Interviewer: The target is small ribosomal subunit protein uS4 from unclassified Candidatus Peregrinibacteria: MGRYTGPICRLCRREGVQLCNKHKCASVKRNFPPGMHGKDTHGKKSDYNKQLREKQKARRIFGISEKQMQKYYDKATASKEESGAQLVRQMEYRFDNIVFRSGIATTRRQARQFVAHGLLSLNGKRINVPSVQLKEGDTFEVRAKNKSMPLFVGFDKRKFITPKWLSLDAAQLSGKVIGKAEKEDLEPFIVPEMIIEFYSR

The starting nanobody, numbered sequentially, is: EVQLVESGGGLVQPGGSLRLSCAASDYTFGFEDYGWYRQAPGKGREFVAAIVSGGIINYADSVKGRFTISRDNSKNTVYLQMNSLRAEDTAVYYCAALDDGPDVRRYWGQGTQVTVSS

Folding the sequences together gives this model.
Amino acid sequence: MGRYTGPICRLCRREGVQLCNKHKCASVKRNFPPGMHGKDTHGKKSDYNKQLREKQKARRIFGISEKQMQKYYDKATASKEESGAQLVRQMEYRFDNIVFRSGIATTRRQARQFVAHGLLSLNGKRINVPSVQLKEGDTFEVRAKNKSMPLFVGFDKRKFITPKWLSLDAAQLSGKVIGKAEKEDLEPFIVPEMIIEFYSR
Amino acid sequence: EVQLVESGGGLVQPGGSLRLSCAASDYTFGFEDYGWYRQAPGKGREFVAAIVSGGIINYADSVKGRFTISRDNSKNTVYLQMNSLRAEDTAVYYCAALDDGPDVRRYWGQGTQVTVSS
Repeated sequence: MGRYTGPICRLCRREGVQLCNKHKCASVKRNFPPGMHGKDTHGKKSDYNKQLREKQKARRIFGISEKQMQKYYDKATASKEESGAQLVRQMEYRFDNIVFRSGIATTRRQARQFVAHGLLSLNGKRINVPSVQLKEGDTFEVRAKNKSMPLFVGFDKRKFITPKWLSLDAAQLSGKVIGKAEKEDLEPFIVPEMIIEFYSR
Repeated sequence: EVQLVESGGGLVQPGGSLRLSCAASDYTFGFEDYGWYRQAPGKGREFVAAIVSGGIINYADSVKGRFTISRDNSKNTVYLQMNSLRAEDTAVYYCAALDDGPDVRRYWGQGTQVTVSS
């Protein structure tokens, strides 16, 4: 449960020191004027902290556990594909993420709830496991009895971004994995090389 | 409520240059991750460039070598230098930022128009 309602001075809070221009920053217990800081950390600890943060960021974006991330790392490094891109593909191909990427859900959290509550079918079967990974050729659909729910009314009139590797039939609330998620289609705010480095330590 | 504000759009001839800027309305708001997206009329919003953790930069293939993203941490401002502009670069350009909190939140600006025509 967060006590903080916005991004004000989030960097200050993360670092535990005042980095903003305010005379006194509410996000930290001890305040310094801008440009004055406590002892700097350098070297391997700084790199470790950056790699850890990137791994945690990826887990939060996709809503996955550490055990799942380790599993995806192992799969990515065993693949013939470039490991960084393949790591992100493991997460991108999750059923909950695909429901989000298709536009059926407006957030990844909502997408996970839609799947967990059994609102969708995968290849004609009711599947309520958000972590199931889809492959090329797989189809998904909001189940017929759920299409009239208020959540889905007017869906065909919404504009949204559907990546090249997915297709969506807005009228039927159905979609298909039609290709490979190429590097340019992957979540651009993740630096997967840092995550690979974190686990290879 | 935090609002990202873009500026620097306009009309330019093919081969010309523009520099876009983006900052939160409150200067003290900063983010770890920024990006630029664009949306041509009747099309979806597409990724252009991002500057993320540790200063790592990602570009869409269509803009590599022509566009440069950068940031000024003292002003919490991100920039997009657009060189060698082409007609297909015509779009509304949106700034995005990622909140690195427990519930990841993506913030968007209102957009700035870039028009490349002779």

Designer: All structures and binding effects here are computed, not measured, and may be mistaken.

Interviewer: What does F29S+D33Q+Y34M do?

Designer: Binder D33 forms a salt bridge with target K57 and rests against target F189, while F29 and Y34 graze target I8 and F189, respectively. The modelled interface deteriorates sharply. The pose shifts, and Q33 hydrogen-bonds to K57. Losing the charge pairing may matter, but the edits cannot be separated.

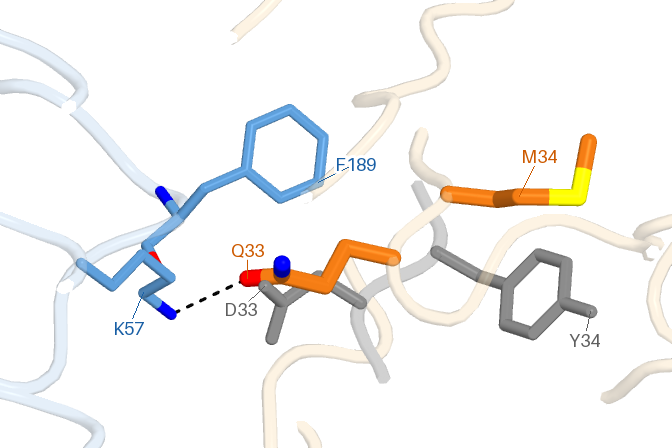
D33Q and Y34M beside target K57 and F189, with old side chains gray, new ones orange and target residues blue. Throughout, dashed lines are the polar contacts of just the one model drawn; the text counts only contacts that most of the models share.

Interviewer: Binder V52 also lies against target F189. What about V52T?

Designer: This mutant is expected to be a much weaker binder, and it has no reliable pose. Threonine is about valine's size, so its hydroxyl probably suits this hydrophobic spot poorly.

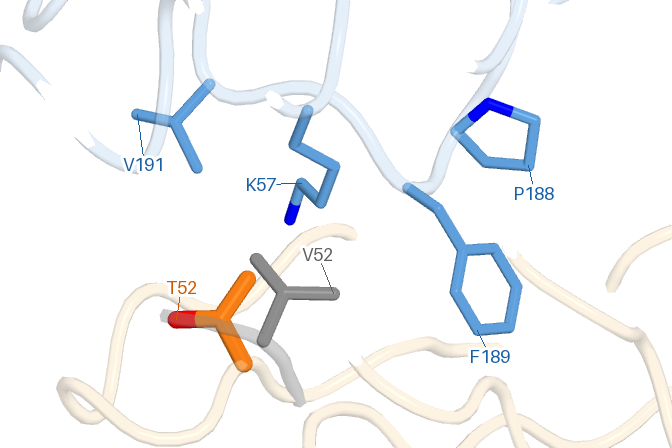
V52T, laid onto the parent's pose, near target K57, P188, F189 and V191.

Interviewer: And I56Y+R106E?

Designer: Binder I56 touches target V191, and R106 pairs with target E187, touches F189 and sits near the positive R108. The combination is predicted to be very harmful. Y56 keeps its contact, and E106 pairs with R108 but faces the negative E187. That repulsion may contribute, as may hydrogen bonds lost from binder S53 and N58 when the pose moves.

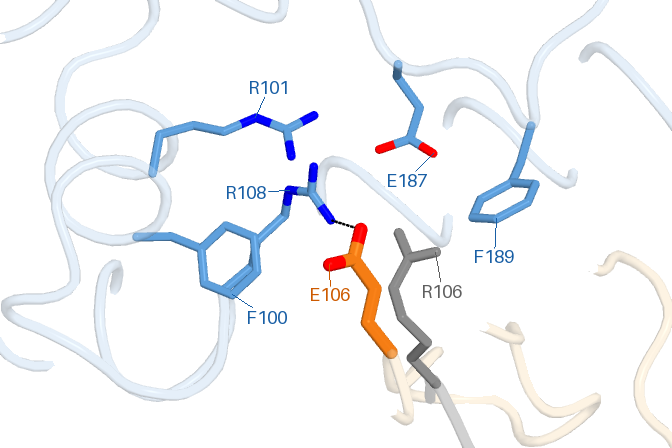
R106E among target R101, R108, E187 and F189.

Interviewer: Binder L98 contacts target I61 and F189, which Y34 only brushes. How does Y34M+L98S fare?

Designer: The modelled interface deteriorates. S98 still meets F189 but loses I61, while M34 stays marginal. Serine is probably too small and polar to span both hydrophobic residues.

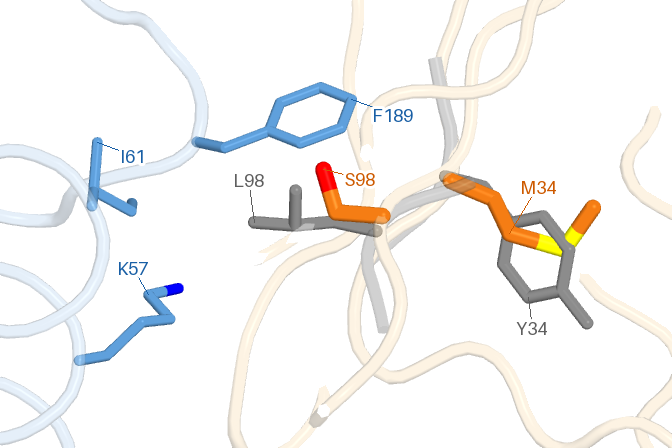
L98S and Y34M with target K57, I61 and F189.

Interviewer: Binder N58 hydrogen-bonds to the backbone of target P188. What happens with N58K?

Designer: It is predicted to be helpful, and this mutant becomes the parent. K58 bonds to the backbone of both target P188 and I190 and lies along P188. Lysine's length likely lets its amine reach the backbone carbonyls while its carbons cover the proline.

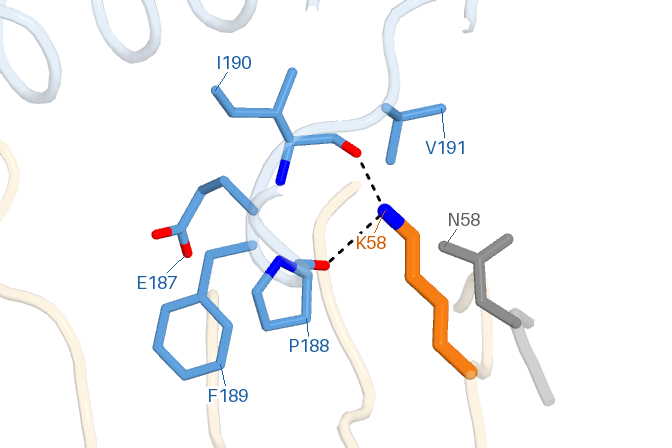
N58K beside target P188, F189 and I190.

Interviewer: What about Y27H+D33E?

Designer: Binder Y27 has no lasting contact, and D33 engages target K57 and F189. The pair is predicted to be harmless but no gain, so the parent stays. H27 remains free and E33 keeps the salt bridge and packing, suggesting that either acid can serve here.

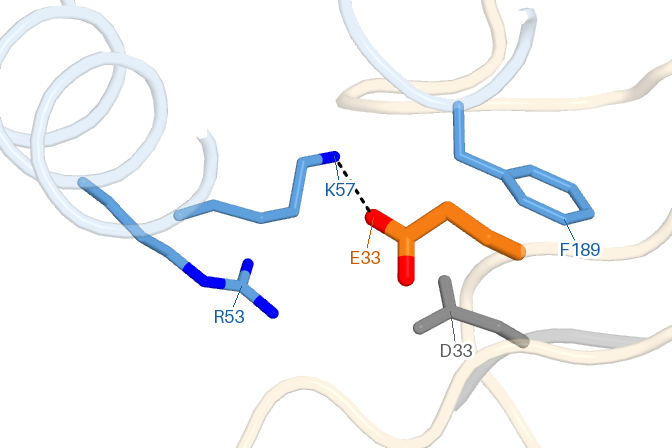
D33E near target R53, K57 and F189.

Interviewer: Y34M+V52S changes a faint contact and a firmer one with target F189. What follows?

Designer: A far weaker binder is expected. M34 still skims F189, but S52 loses touch with the target, and binder S53 loses its hydrogen bonds to target E54 and K57. As with threonine, a polar residue at 52 seems to unsettle CDR2.

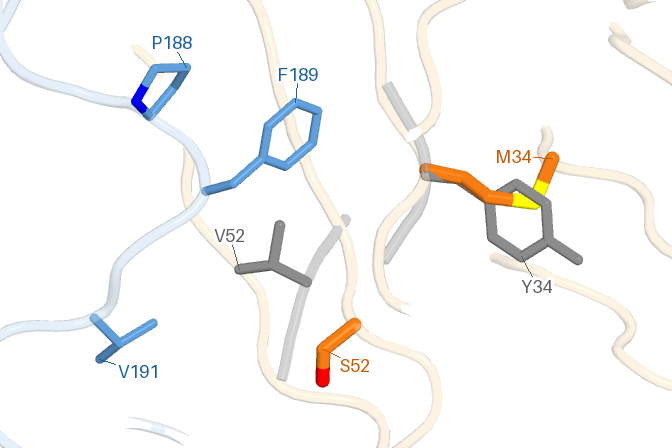
V52S and Y34M with target P188, F189 and V191.

Interviewer: And T28S+K58N?

Designer: Binder T28 grazes target R13, while K58 holds the target backbone at P188 and I190. Here the modelled interface deteriorates. S28 has no stable partner, and N58 keeps only the hydrogen bond to P188. Undoing the lysine edit is the likely cause, given its effect alone.

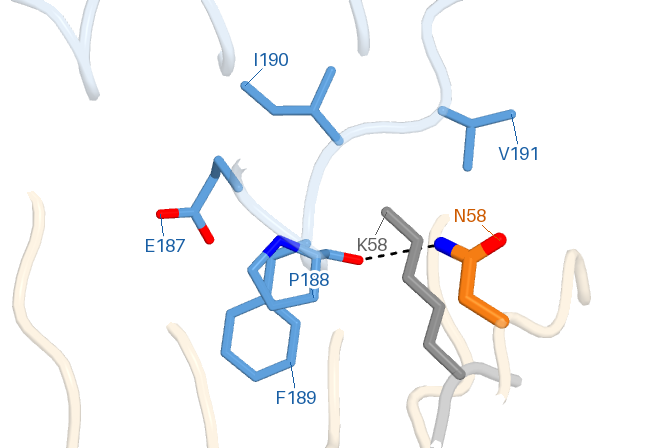
K58N beside target P188, F189 and I190.

Interviewer: How about D33V+K58N+R106Y?

Designer: Binder D33 and R106 form salt bridges with target K57 and E187, and K58 grips the target's P188 loop. Together the edits are predicted to be very harmful. No dependable pose emerges, so contacts cannot show which is responsible.

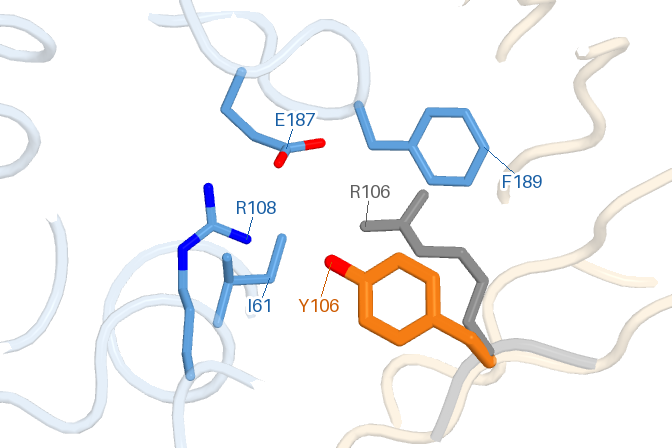
R106Y, laid onto the parent's pose, near target I61, R108, E187 and F189.

Interviewer: Binder T28 only brushes target R13, and G30 has no regular partner. What does T28L+G30F do?

Designer: The modelled interface is about as good as before, and the parent is kept. L28 skims target I8, while F30 finds nothing to hold. Added hydrophobic bulk apparently offers little without a surface to cover.

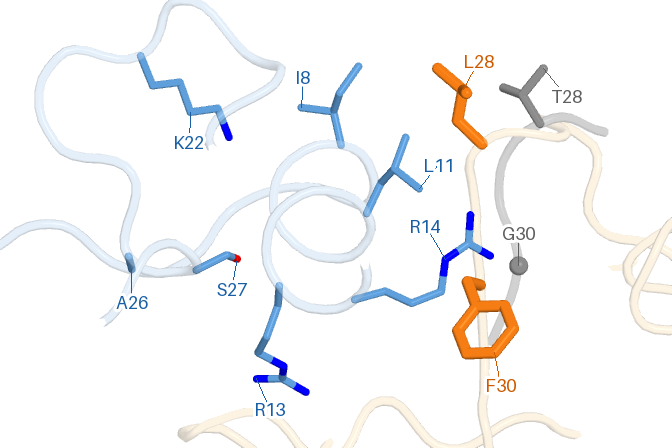
T28L and G30F with target I8, R13 and R14.

Interviewer: What about D33E+R106G?

Designer: Binder D33 pairs with target K57, R106 pairs with target E187, and both touch F189. This mutant is expected to be a much weaker binder. E33 keeps its salt bridge but nears the negative target E54, G106 loses contact, and binder A50, S53 and L98 shed contacts too. Since D33E was tolerated earlier, removing the side chain at 106 is the likelier cause.

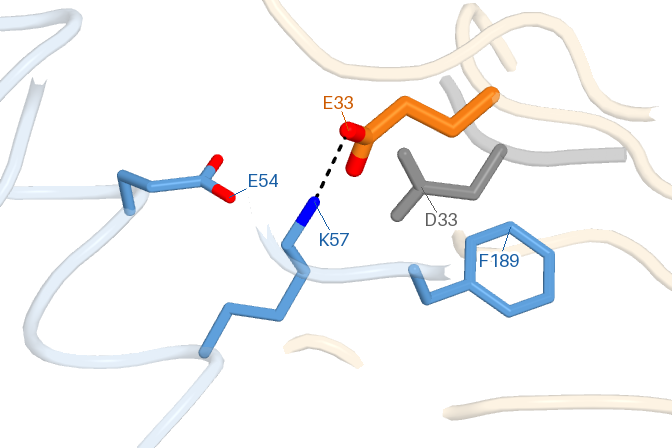
D33E beside target E54, K57 and F189.

Interviewer: Binder Y34 and G101 lightly touch target F189 and R60, respectively. And Y34P+G101R?

Designer: It is predicted to be severely harmful, with no trustworthy pose to explain why. Proline could disrupt the strand at 34, or replacing glycine could restrict CDR3.

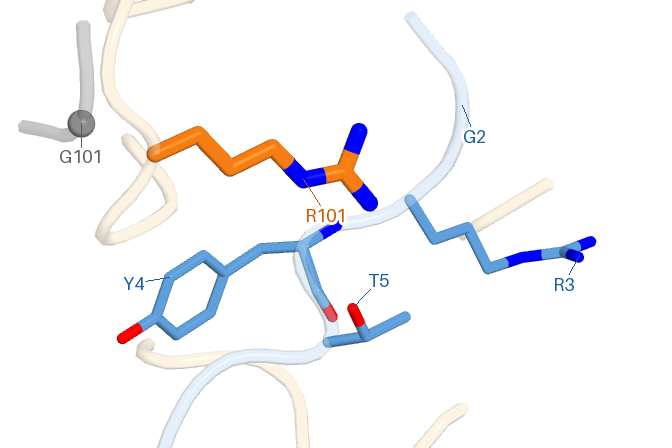
G101R with target G2, R3, Y4 and T5.

Interviewer: How does G30R+Y34M+D100L fare?

Designer: Binder G30 is unengaged, Y34 grazes target F189, and the D100 backbone hydrogen-bonds to target R60. The modelled interface improves, making this the new parent. In a shifted pose, L100 lies against target L19 and K57, R30 meets target H23, and both bond through their backbones to target N21. M34 remains peripheral. The added packing and hydrogen bonds plausibly help, though no single edit can take the credit.

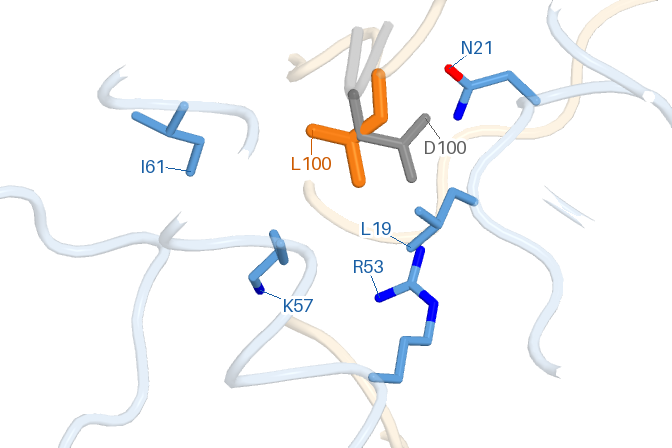
D100L, with the old binder laid onto the new pose, near target L19, N21 and K57.

Interviewer: What happens with D99E+D103E+R106P?

Designer: Binder D99 brushes target N21, D103 pairs with target R109, and R106 pairs with target E187 near target R101. A weaker binder is expected. Both glutamates preserve the old contacts, but P106 makes none that last, and binder L98 loses target I61. That points tentatively to the proline.

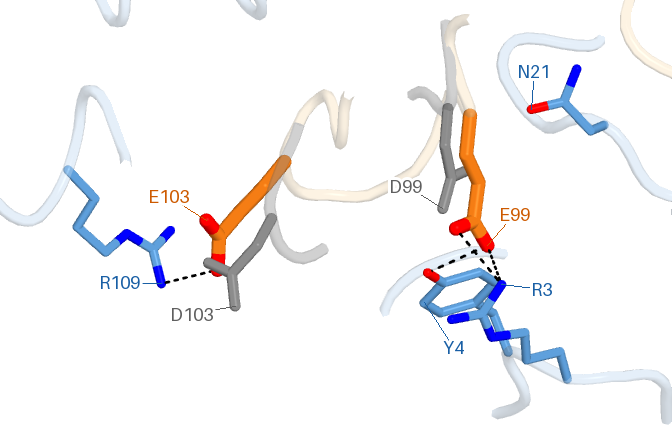
D103E and D99E with target R3, Y4, N21 and R109.

Interviewer: And F29G+R106Y?

Designer: Binder F29 skims target N21 and H23, while R106 has its salt bridge to target E187 and a like charge nearby in target R101. The pair is predicted to be helpful and is carried forward. Y106 nestles against target F100, R108, E187 and F189, hydrogen-bonding to R108 and E187. G29 is unengaged, and binder R30 and L100 lose target N21 and L19, respectively. Tyrosine probably suits this mixed patch by offering a ring and a hydroxyl without charge repulsion. Its earlier showing may reflect the accompanying D33V+K58N, although no mutant isolates it.

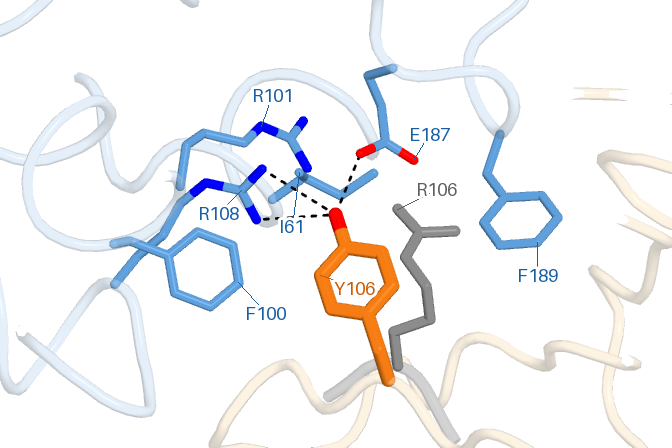
R106Y among target F100, R108, E187 and F189.

Interviewer: Which design comes out best overall?

Designer: The one carrying F29G+G30R+Y34M+N58K+D100L+R106Y, which has a confidently modelled interface and is expected to be a much stronger binder than the start: EVQLVESGGGLVQPGGSLRLSCAASDYTGRFEDMGWYRQAPGKGREFVAAIVSGGIIKYADSVKGRFTISRDNSKNTVYLQMNSLRAEDTAVYYCAALDLGPDVRYYWGQGTQVTVSS

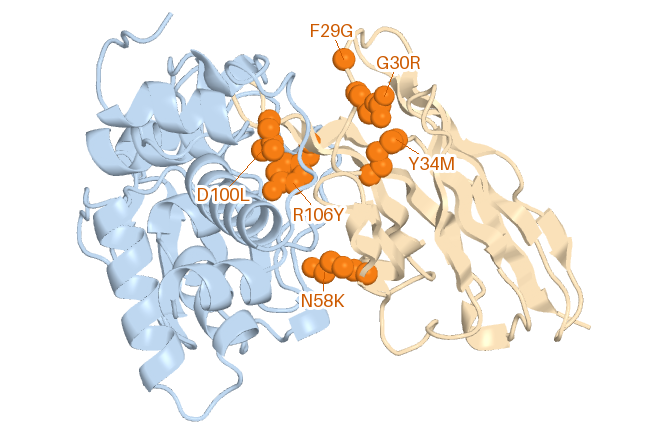
The final complex, with the target pale blue, the binder pale orange and side chains that differ from the start as orange spheres.

Interviewer: What does this target want from a binder?

Designer: The predictions favor hydrophobic cover for target P188, F189 and I61, supplied by binder Y37, F47, A50, V52, L98 and V104. Around that core, they favor lysine at binder 58 to reach the target backbone and an acid at 33 for target K57. Binder S53 bonds to target E54 and K57, and D103 pairs with target R109. Tyrosine at binder 106 and leucine at 100 also look favorable, though both arrive with other edits.

The predictions argue against small polar residues at binder 52 and, less certainly, at 98. Mutants with glutamate, glycine or proline at 106 also fare worse, while extra bulk in CDR1 that scarcely reaches the target brings no predicted gain.